Target, an alcohol dehydrogenase from Roseburia: MAVFEKVVHGNLKNVIQNTDTLLKEGKHKLDFRDEYSMTSQGMDVTVRIYQRYNVIPGNSTCITLLFQDNKDGDIKIVGLSAGDEYGIFGMDLGMGARTAQECEEKLESLGGAS

Starting antibody Fv, numbered sequentially along each chain: VH: QVQLQESGPGLVKPSETLSLTCTVSGFSDDSYLWHWVRQAPGKGLEWLGVIFPLGDTYYNTPFTSRLTISVDTSKNQFSLKLSSVTAADTAVYYCARMYPPSSDHWGQGTLVTVSS VL: EIVLTQSPDFQSVTPKEKVTITCRASQSVRSYLHWYQQKPDQSPKLLIKHATTLQSGIPSRFSGSGSGTDFTLTINSLEAEDAATYYCQQGNVLPRTFGQGTKLEIK

Backbone model:
């Protein structure tokens, strides 16, 4: 399982929609699958699930992005991806870590707050 | 193939507003994620700002009070306005689509001279 | 703001020689460091993204290495057409910043 964290400037709606745009473009596109939102301890949190099809080894991996609205003009993004433990012939080619890395690279355009 | 072309006046008087337009041509189904970069004669590259797909912007710190980047989606154009210019704003101005997630594309650049 | 310092500022080189250009960041940019080539009167051209990934159509004599704060662009066998100014650029934080540039000329 791979994890990354990023803090970006902006409001929650714009950050999510800009994220969708960035993940749909370029190579190895990530398709939006599902969303869940909640308020926890006065913070708005949105969880979004994206999916990438991997031609090799012929499976799909998902990345979960958590967007936390800090109510200070910044949004914290946490990305989590777990690949299949086994692909065809019982091998995990590190697709979870690769998916997380590619997602993090695509989000470079949002920049960092710190 | 996407192409970018900067246009606008090549000469601007001090204290006035520099105004440039970037016209996007060729086929593109990409969102608007576009940058402005400038280069004073004989100097290095200076990043000015970006406009994101929803029209929100981020400007480099020295320009936050003077710079406006905007988009007109009906004309496939985005623009730069820089107010209160001085001779220090003389530069070649580039519009660009910078990686990631799209491939890197730059306009040819346009020289703007600030002079009395 | 992250300051990128390139070295050298200028180098005059003989064709076929190996050239090394460095870029040092004032704080970590992880792997979000890109290299651009700019020939006179032309727009910048992306050579290498994310420190090491060579762009399509760029000759294999170009390579990049490094992470964190210290990065290197290498030209393994310089050609006459490689005379240009080279910039590093970081994408780790906003504002994006460029190094001051390294000008290569042919002897």
């Amino acid at each position: 399982m791979a994890v990354f964290e990023k803090v970006v400037h902006g409001n929650l709606k714009n950050v999510i929609q800009n994220t969708d745009t960035l993940l749909k473009e370029g190579k190895h596109k990530l398709d939006f699958r599902d969303e869940y939102s909640m308020t926890s301890q006065g913070m708005d949190v949105t969880v979004r699930i994206y999916q990438r099809y991997n031609v090799i080894p012929g499976n799909s991996t998902c990345i979960t992005l958590l967007f936390q609205d800090n109510k200070d003009g910044d949004i914290k993004i946490v990305g989590l991806s777990a690949g299949d433990e086994y692909g065809i012939f019982g091998m995990d080619l590190g697709m979870g870590a690769r998916t997380a890395q590619e997602c993090e690279e695509k989000l470079e355009s949002l920049g960092g707050a710190s | 193939q996407v192409q970018l072309q900067e246009s606008g006046p090549g000469l601007v008087k001090p204290s006035e507003t520099l105004s440039l337009t970037c016209t996007v041509s060729g086929f593109s189904d990409d969102s608007y994620l576009w940058h402005w970069v400038r280069q004073a004669p004989g100097k290095g590259l200076e990043w000015l700002g970006v406009i994101f797909p929803l029209g929100d912007t981020y400007y480099n710190t020295p320009f936050t009070s003077r710079l406006t980047i905007s988009v007109d989606t009906s004309k496939n154009q985005f623009s730069l306005k820089l107010s209160s210019v001085t001779a220090a704003d003389t530069a070649v101005y580039y519009c660009a689509r910078m990686y990631p997630p799209s491939s890197d594309h730059w306009g040819q650049g346009t020289l703007v001279t600030v002079s009395s | 703001e992250i300051v990128l310092t390139q070295s050298p500022d200028f180098q005059s080189v003989t064709p076929k020689e190996k050239v090394t250009i460095t870029c040092r960041a004032s704080q970590s940019v992880r792997s979000y460091l890109h290299w651009y080539q700019q020939k006179p009167d032309q727009s910048p051209k992306l050579l290498i993204k994310h420190a090491t990934t060579l762009q399509s159509g760029i000759p294999s004599r170009f390579s990049g290495s490094g992470s964190g704060t210290d990065f290197t662009l290498t030209i393994n066998s310089l050609e006459a057409e490689d005379a240009a100014t080279y910039y590093c650029q970081q994408g780790n934080v906003l504002p994006r910043t460029f190094g001051q540039g390294t000008k290569l000329e042919i002897k």

All structures and binding outcomes here are computed predictions, and none has been measured in the laboratory.

## VL Tyr32

What happens on changing VL tyrosine 32 to asparagine?

Result: A large predicted loss. In CDR-L1, the tyrosine lies against Glu105 and Glu108 on a target helix, whereas the asparagine variant cannot be placed on the target with confidence. The short amide probably cannot replace the broad surface of the ring.

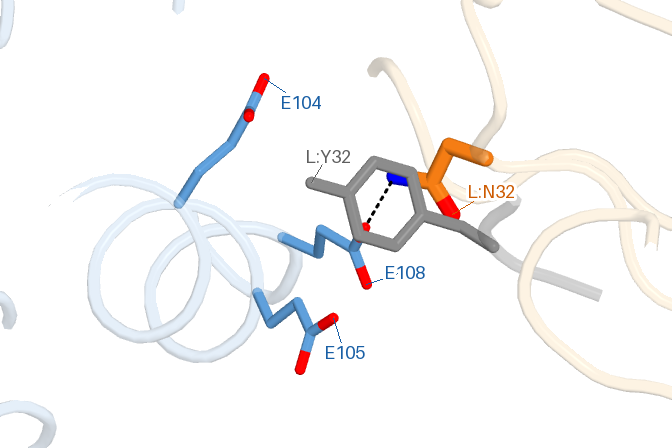
VL tyrosine 32 to asparagine beside target Glu104, Glu105 and Glu108, with the old side chain gray, the new one orange and the target's residues blue. These views use one predicted model apiece and draw its polar contacts as dashes; the text follows the consensus of the predictions, so the two can differ.

## VL Gly91

How does the design respond to changing VL glycine 91 to histidine?

Result: The variant is a much poorer predicted binder. This CDR-L3 glycine only grazes target Glu108, and with histidine no reliable complex emerges. There may be no room for a ring here, or the loop may need a backbone shape that glycine adopts easily.

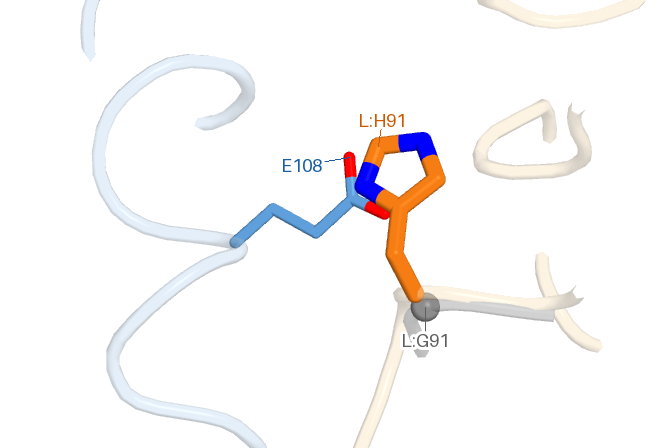
VL glycine 91 to histidine, laid onto the earlier design's pose, with target Glu108.

## VL Arg96

What is the effect of changing VL arginine 96 to histidine?

Result: The substitution is predicted to be deleterious. Arginine reaches from CDR-L3 to hydrogen-bond with the backbone of target Glu108, while histidine leaves the antibody's placement uncertain. Its shorter, mostly uncharged side chain is likely a poor substitute for a long, flexible donor.

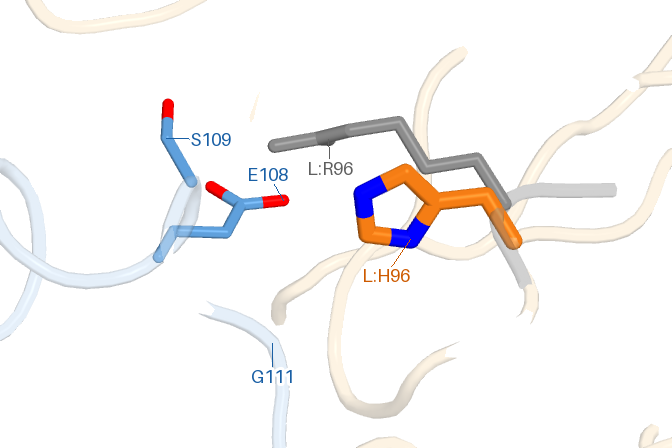
VL arginine 96 to histidine, with target Glu108, Ser109 and Gly111.

## VL Gln55

What follows from changing VL glutamine 55 to glutamate?

Result: A large predicted gain, making this the best design so far. Neither residue at this CDR-L2 position keeps a contact with the target, so the effect appears indirect. Elsewhere, VH Leu33 now rests on target Leu22, VH Asp56 meets target Asn14, and VH Arg97 forms a salt bridge with target Glu25. VL Arg96 gives up its hydrogen bond to the target's Glu108 backbone. The contacts do not reveal how the new charge brings this about. VL Glu55 is carried forward.

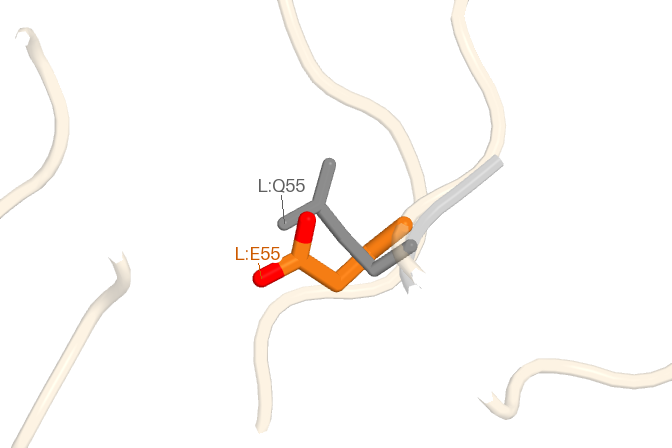
VL glutamine 55 to glutamate, with no target residue near enough to be drawn.

## VL Ser31

How does changing VL serine 31 to lysine affect the design?

Result: It is predicted to be neutral, and serine stays. The CDR-L1 serine has no lasting contact with the target, while lysine lies along target Glu105 and forms a salt bridge with it. However, VH Ser102 loses a hydrogen bond to target Glu25, and VL Tyr32 no longer leans on target Glu104. These changes may offset one another.

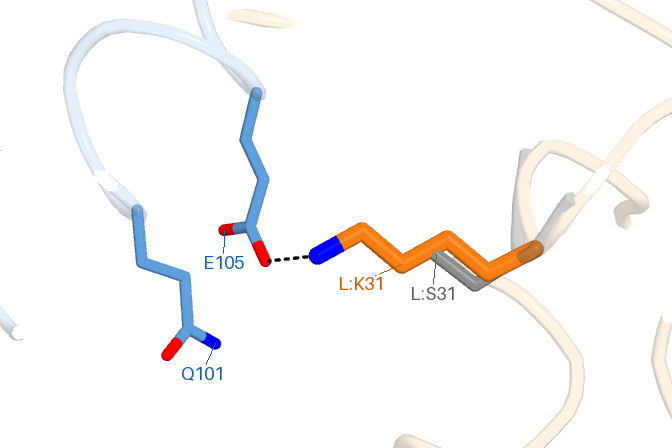
VL serine 31 to lysine, with target Gln101 and Glu105.

## VH Leu54

What does changing VH leucine 54 to phenylalanine do?

Result: Predicted binding is about the same, so leucine remains. In CDR-H2, leucine touches Asn14 and Gln17 on a target helix, but phenylalanine keeps only Gln17. VH Ser31 and Ser102 also lose hydrogen bonds to target Glu25, and VH Pro100 parts from target Glu105. A larger hydrophobic group seems to offer this polar patch nothing extra.

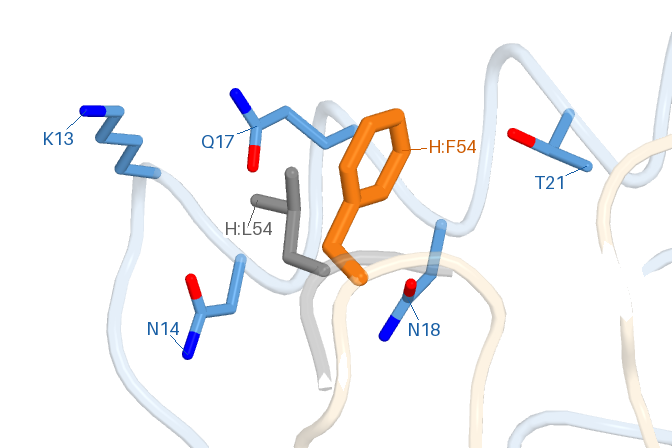
VH leucine 54 to phenylalanine, with target residues including Asn14, Gln17 and Asn18.

## VH Pro100

What comes of changing VH proline 100 to glutamate?

Result: The substitution is predicted to be strongly deleterious. This CDR-H3 proline nestles against target Glu105, Lys106 and Glu108, and its backbone hydrogen-bonds to target Ser109. Glutamate keeps the backbone bond but loses the packing, and contacts elsewhere shift in both directions. It probably suffers from bringing negative charge close to the target's glutamates, and may also loosen a loop that proline stiffens.

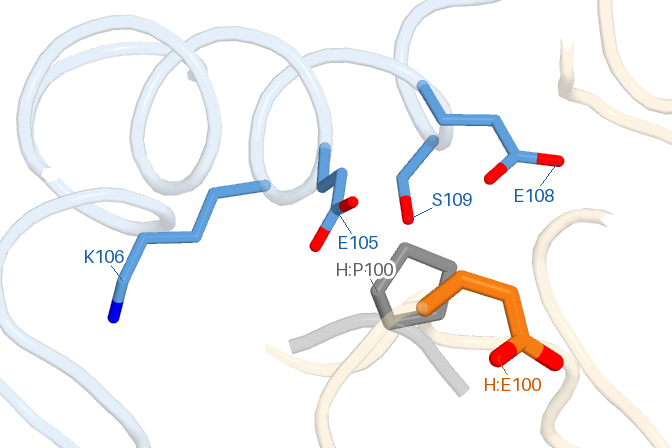
VH proline 100 to glutamate, with target Glu105, Lys106, Glu108 and Ser109.

## VL Arg96

How does the design fare on changing VL arginine 96 to tyrosine?

Result: It becomes a much poorer predicted binder. In the best design so far, the arginine hydrogen-bonds to target Ser109, but with tyrosine the modelled complex is unreliable. Tyrosine can also donate a hydrogen bond, which suggests that arginine's flexibility or its positive charge near an acidic helix matters too.

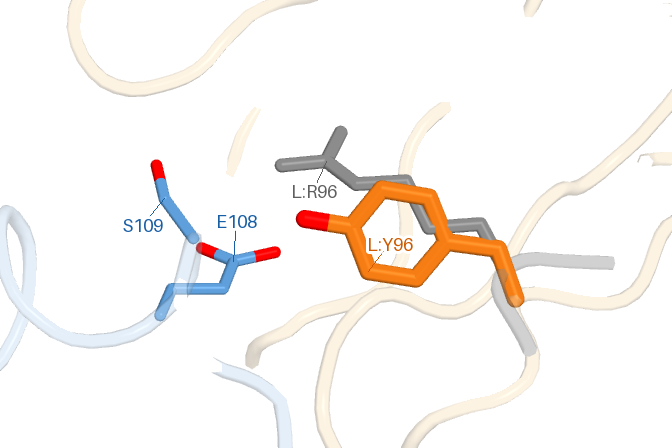
VL arginine 96 to tyrosine, with target Glu108 and Ser109.

## VL Gly91

What happens on changing VL glycine 91 to tyrosine?

Result: The predicted loss is large. Glycine lightly brushes target Glu108 and Gly111, and the tyrosine variant finds no convincing position on the target. As with histidine, crowding or a disturbed loop is a plausible cause, although small side chains remain untested.

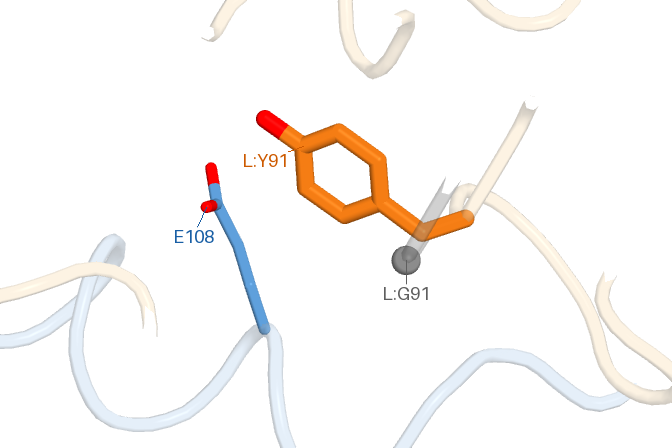
VL glycine 91 to tyrosine, with target Glu108.

## VH Arg97

What is the effect of changing VH arginine 97 to alanine?

Result: This variant is a far poorer predicted binder. The arginine, at the base of CDR-H3, forms a salt bridge with target Glu25, and without it the complex cannot be modelled confidently. Alanine may leave that glutamate without a positive partner, remove support for the loop, or both.

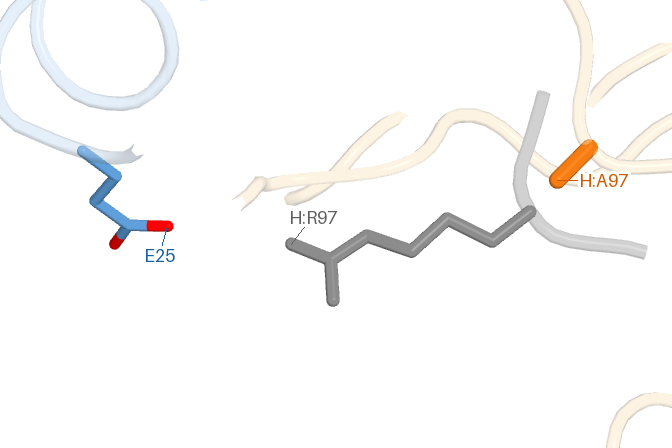
VH arginine 97 to alanine, with target Glu25.

## VL Arg96

With VL Glu55 in place, what does changing VL arginine 96 to histidine do?

Result: Here it is predicted to be strongly deleterious. Arginine's hydrogen bond now goes to target Ser109, and histidine again leaves the binding arrangement unresolved. Arginine thus appears to be preferred whichever of the neighbouring target residues it bonds to.

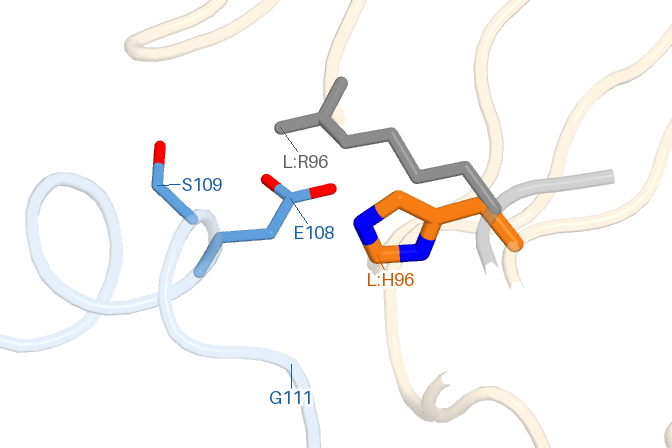
VL arginine 96 to histidine, with target Glu108, Ser109 and Gly111.

## VH Leu54

How does the design respond to changing VH leucine 54 to alanine?

Result: It is a much better predicted binder and becomes the best design so far. Alanine preserves leucine's contacts with target Asn14 and Gln17, and its backbone adds a hydrogen bond to target Asn18. The small methyl group probably lets CDR-H2 settle more closely against the helix than leucine or phenylalanine allows. VH Ala54 is carried forward with VL Glu55.

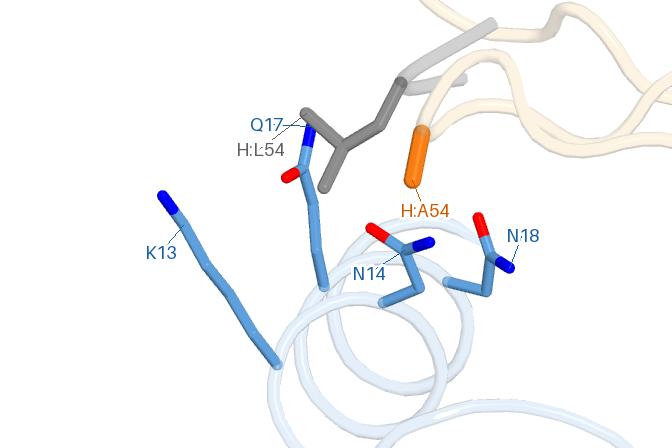
VH leucine 54 to alanine, with target Lys13, Asn14, Gln17 and Asn18.

## VL Ser31

With VH Ala54 in place, what follows from changing VL serine 31 to lysine?

Result: Predicted binding is essentially unchanged, and serine stays. Lysine again rests on target Glu105 and pairs with its charge, where serine has no stable contact. Nothing is lost elsewhere this time, so offsetting losses cannot be the whole explanation. The salt bridge may only just repay the cost of immobilizing lysine and stripping water from the charges.

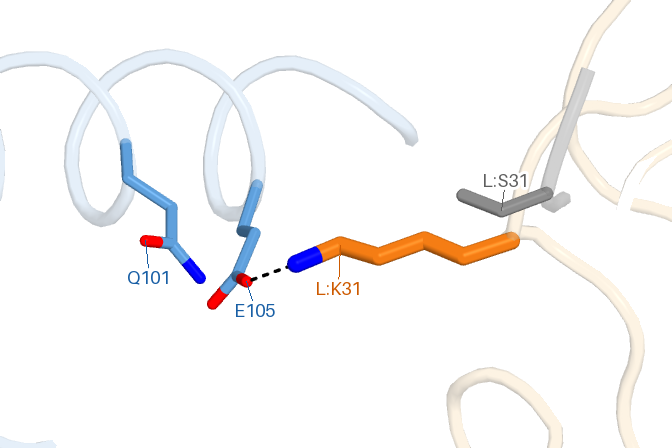
VL serine 31 to lysine, with target Gln101 and Glu105.

## VH Ser102

What comes of changing VH serine 102 to lysine?

Result: The substitution is predicted to be beneficial and joins the best design so far. This CDR-H3 serine only just reaches target Glu25, whereas lysine lies against it and forms a salt bridge. VH Tyr32 also gains contact with target Thr21 and Leu22. Meanwhile, Glu25 loses its hydrogen bond from VH Ser31 and its salt bridge with VH Arg97. Lysine appears to take over as the positive partner, perhaps from a better position.

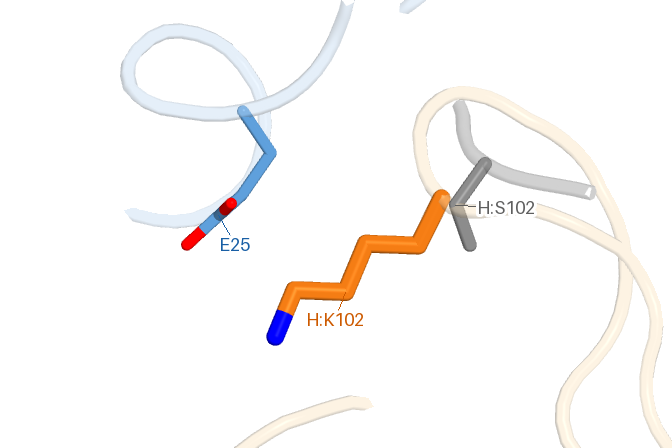
VH serine 102 to lysine, with target Glu25.

## VH Leu33

How does changing VH leucine 33 to phenylalanine affect the design?

Result: It is predicted to be neutral and is not kept. The CDR-H1 leucine touches target Leu22 and Ser109, and the ring extends this to target Asn18, Thr21 and Leu110. VH Pro100 gains contact with target Lys106 and VL Arg96 forms a salt bridge with target Glu108, while VL Val93 leaves target Gly112. The contacts do not explain why the wider footprint brings no predicted gain.

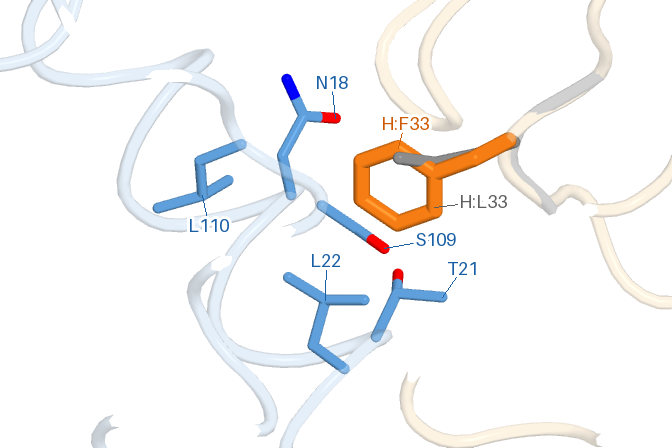
VH leucine 33 to phenylalanine, with target Asn18, Thr21, Leu22, Ser109 and Leu110.

## VH Ala54

What happens on changing VH alanine 54 to valine?

Result: A predicted loss, so alanine stays. Valine retains the contacts with target Asn14 and Gln17 and the backbone hydrogen bond to target Asn18, and now presses on Asn18 as well. That bond alone therefore cannot account for alanine's advantage. A branched side chain may fit less comfortably this close to the helix.

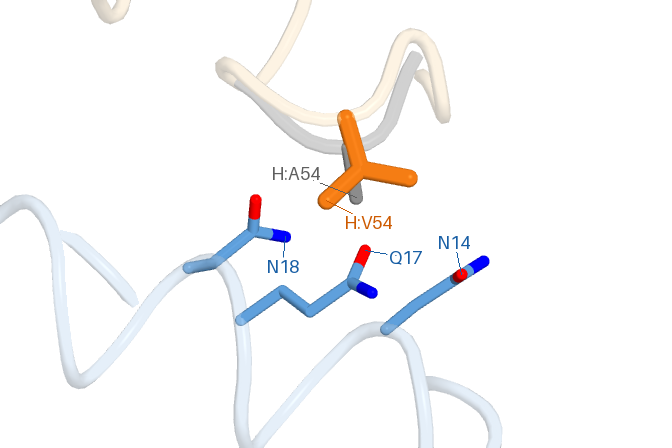
VH alanine 54 to valine, with target Asn14, Gln17 and Asn18.

## VL Leu94

What is the effect of changing VL leucine 94 to histidine?

Result: There is no clear predicted gain or loss, and leucine remains. Either CDR-L3 residue sits against target Gly111 and makes a backbone-to-backbone hydrogen bond with target Gly112. Elsewhere, VL Arg96 gains a salt bridge with target Glu108, while VH Asp30 comes close to the like charge of target Glu25. The position probably tolerates the swap because its hydrogen bond needs no side chain.

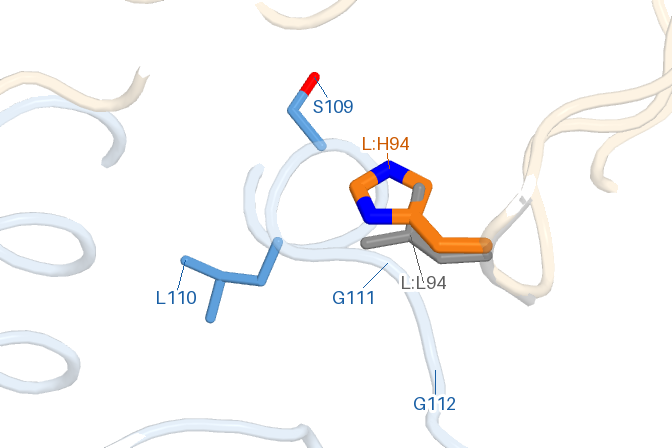
VL leucine 94 to histidine, with target Ser109, Leu110, Gly111 and Gly112.

## VH Pro101

What does changing VH proline 101 to isoleucine do?

Result: It gives a poorer predicted binder. The CDR-H3 proline contacts target Leu22, Glu25 and Lys106, whereas isoleucine meets only Glu105 and Lys106. VH Tyr99 picks up target Leu22 and Glu25, but VH Tyr32 loses target Thr21 and Leu22, and VH Pro53 loses target Asn18. Proline likely holds the loop in a shape that spans both target helices.

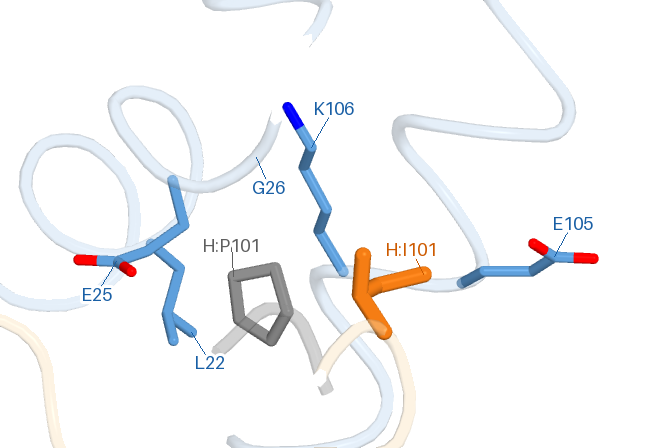
VH proline 101 to isoleucine, with target residues including Leu22, Glu25, Glu105 and Lys106.

## The best design overall

The best design combines VL glutamine 55 to glutamate, VH leucine 54 to alanine and VH serine 102 to lysine. It is a much better predicted binder than the start, and its interface is modelled with confidence.

Its sequence: VH: QVQLQESGPGLVKPSETLSLTCTVSGFSDDSYLWHWVRQAPGKGLEWLGVIFPAGDTYYNTPFTSRLTISVDTSKNQFSLKLSSVTAADTAVYYCARMYPPKSDHWGQGTLVTVSS VL: EIVLTQSPDFQSVTPKEKVTITCRASQSVRSYLHWYQQKPDQSPKLLIKHATTLESGIPSRFSGSGSGTDFTLTINSLEAEDAATYYCQQGNVLPRTFGQGTKLEIK

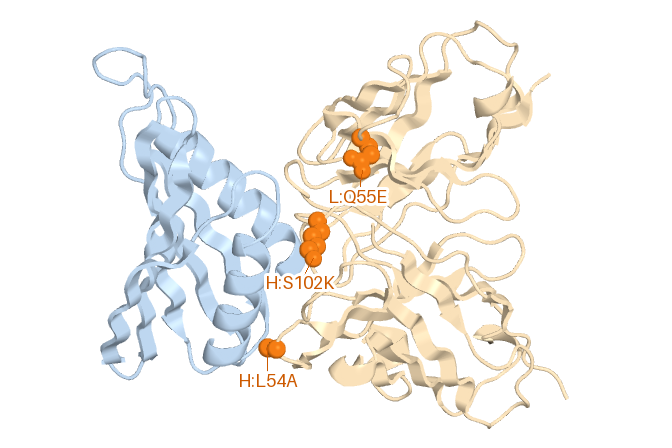
The whole final complex, with the target pale blue, the binder pale orange and the side chains that differ from the start as orange spheres.

## What does this target want from a binder?

Along the target helix from Asn14 to Leu22, the predictions favor a close fit, with a small alanine at VH 54, packing from VH Tyr32, Leu33, Phe52 and Pro53, and a hydrogen bond from VH Asp56. In CDR-H3 they favor prolines at VH 100 and 101 and a lysine at VH 102 facing target Glu25. VH Arg97 is best retained, although its salt bridge is absent from the final model.

Around target Glu104, Glu105 and Glu108, they favor the ring of VL Tyr32, glycine at VL 91 and arginine at VL 96, even though that arginine has no steady contact in the final model. VL His34 and His50 supply hydrogen bonds here but are untested, and the CDR-L3 backbone holds target Gly112. Glutamate is preferred to glutamine at VL 55, apparently for indirect reasons.

The predictions argue against rings at VL 91 or 96, a short amide at VL 32, an acid at VH 100, isoleucine at VH 101 and extra bulk at VH 54. Added contacts alone, as with lysine at VL 31 or phenylalanine at VH 33, need not improve predicted binding.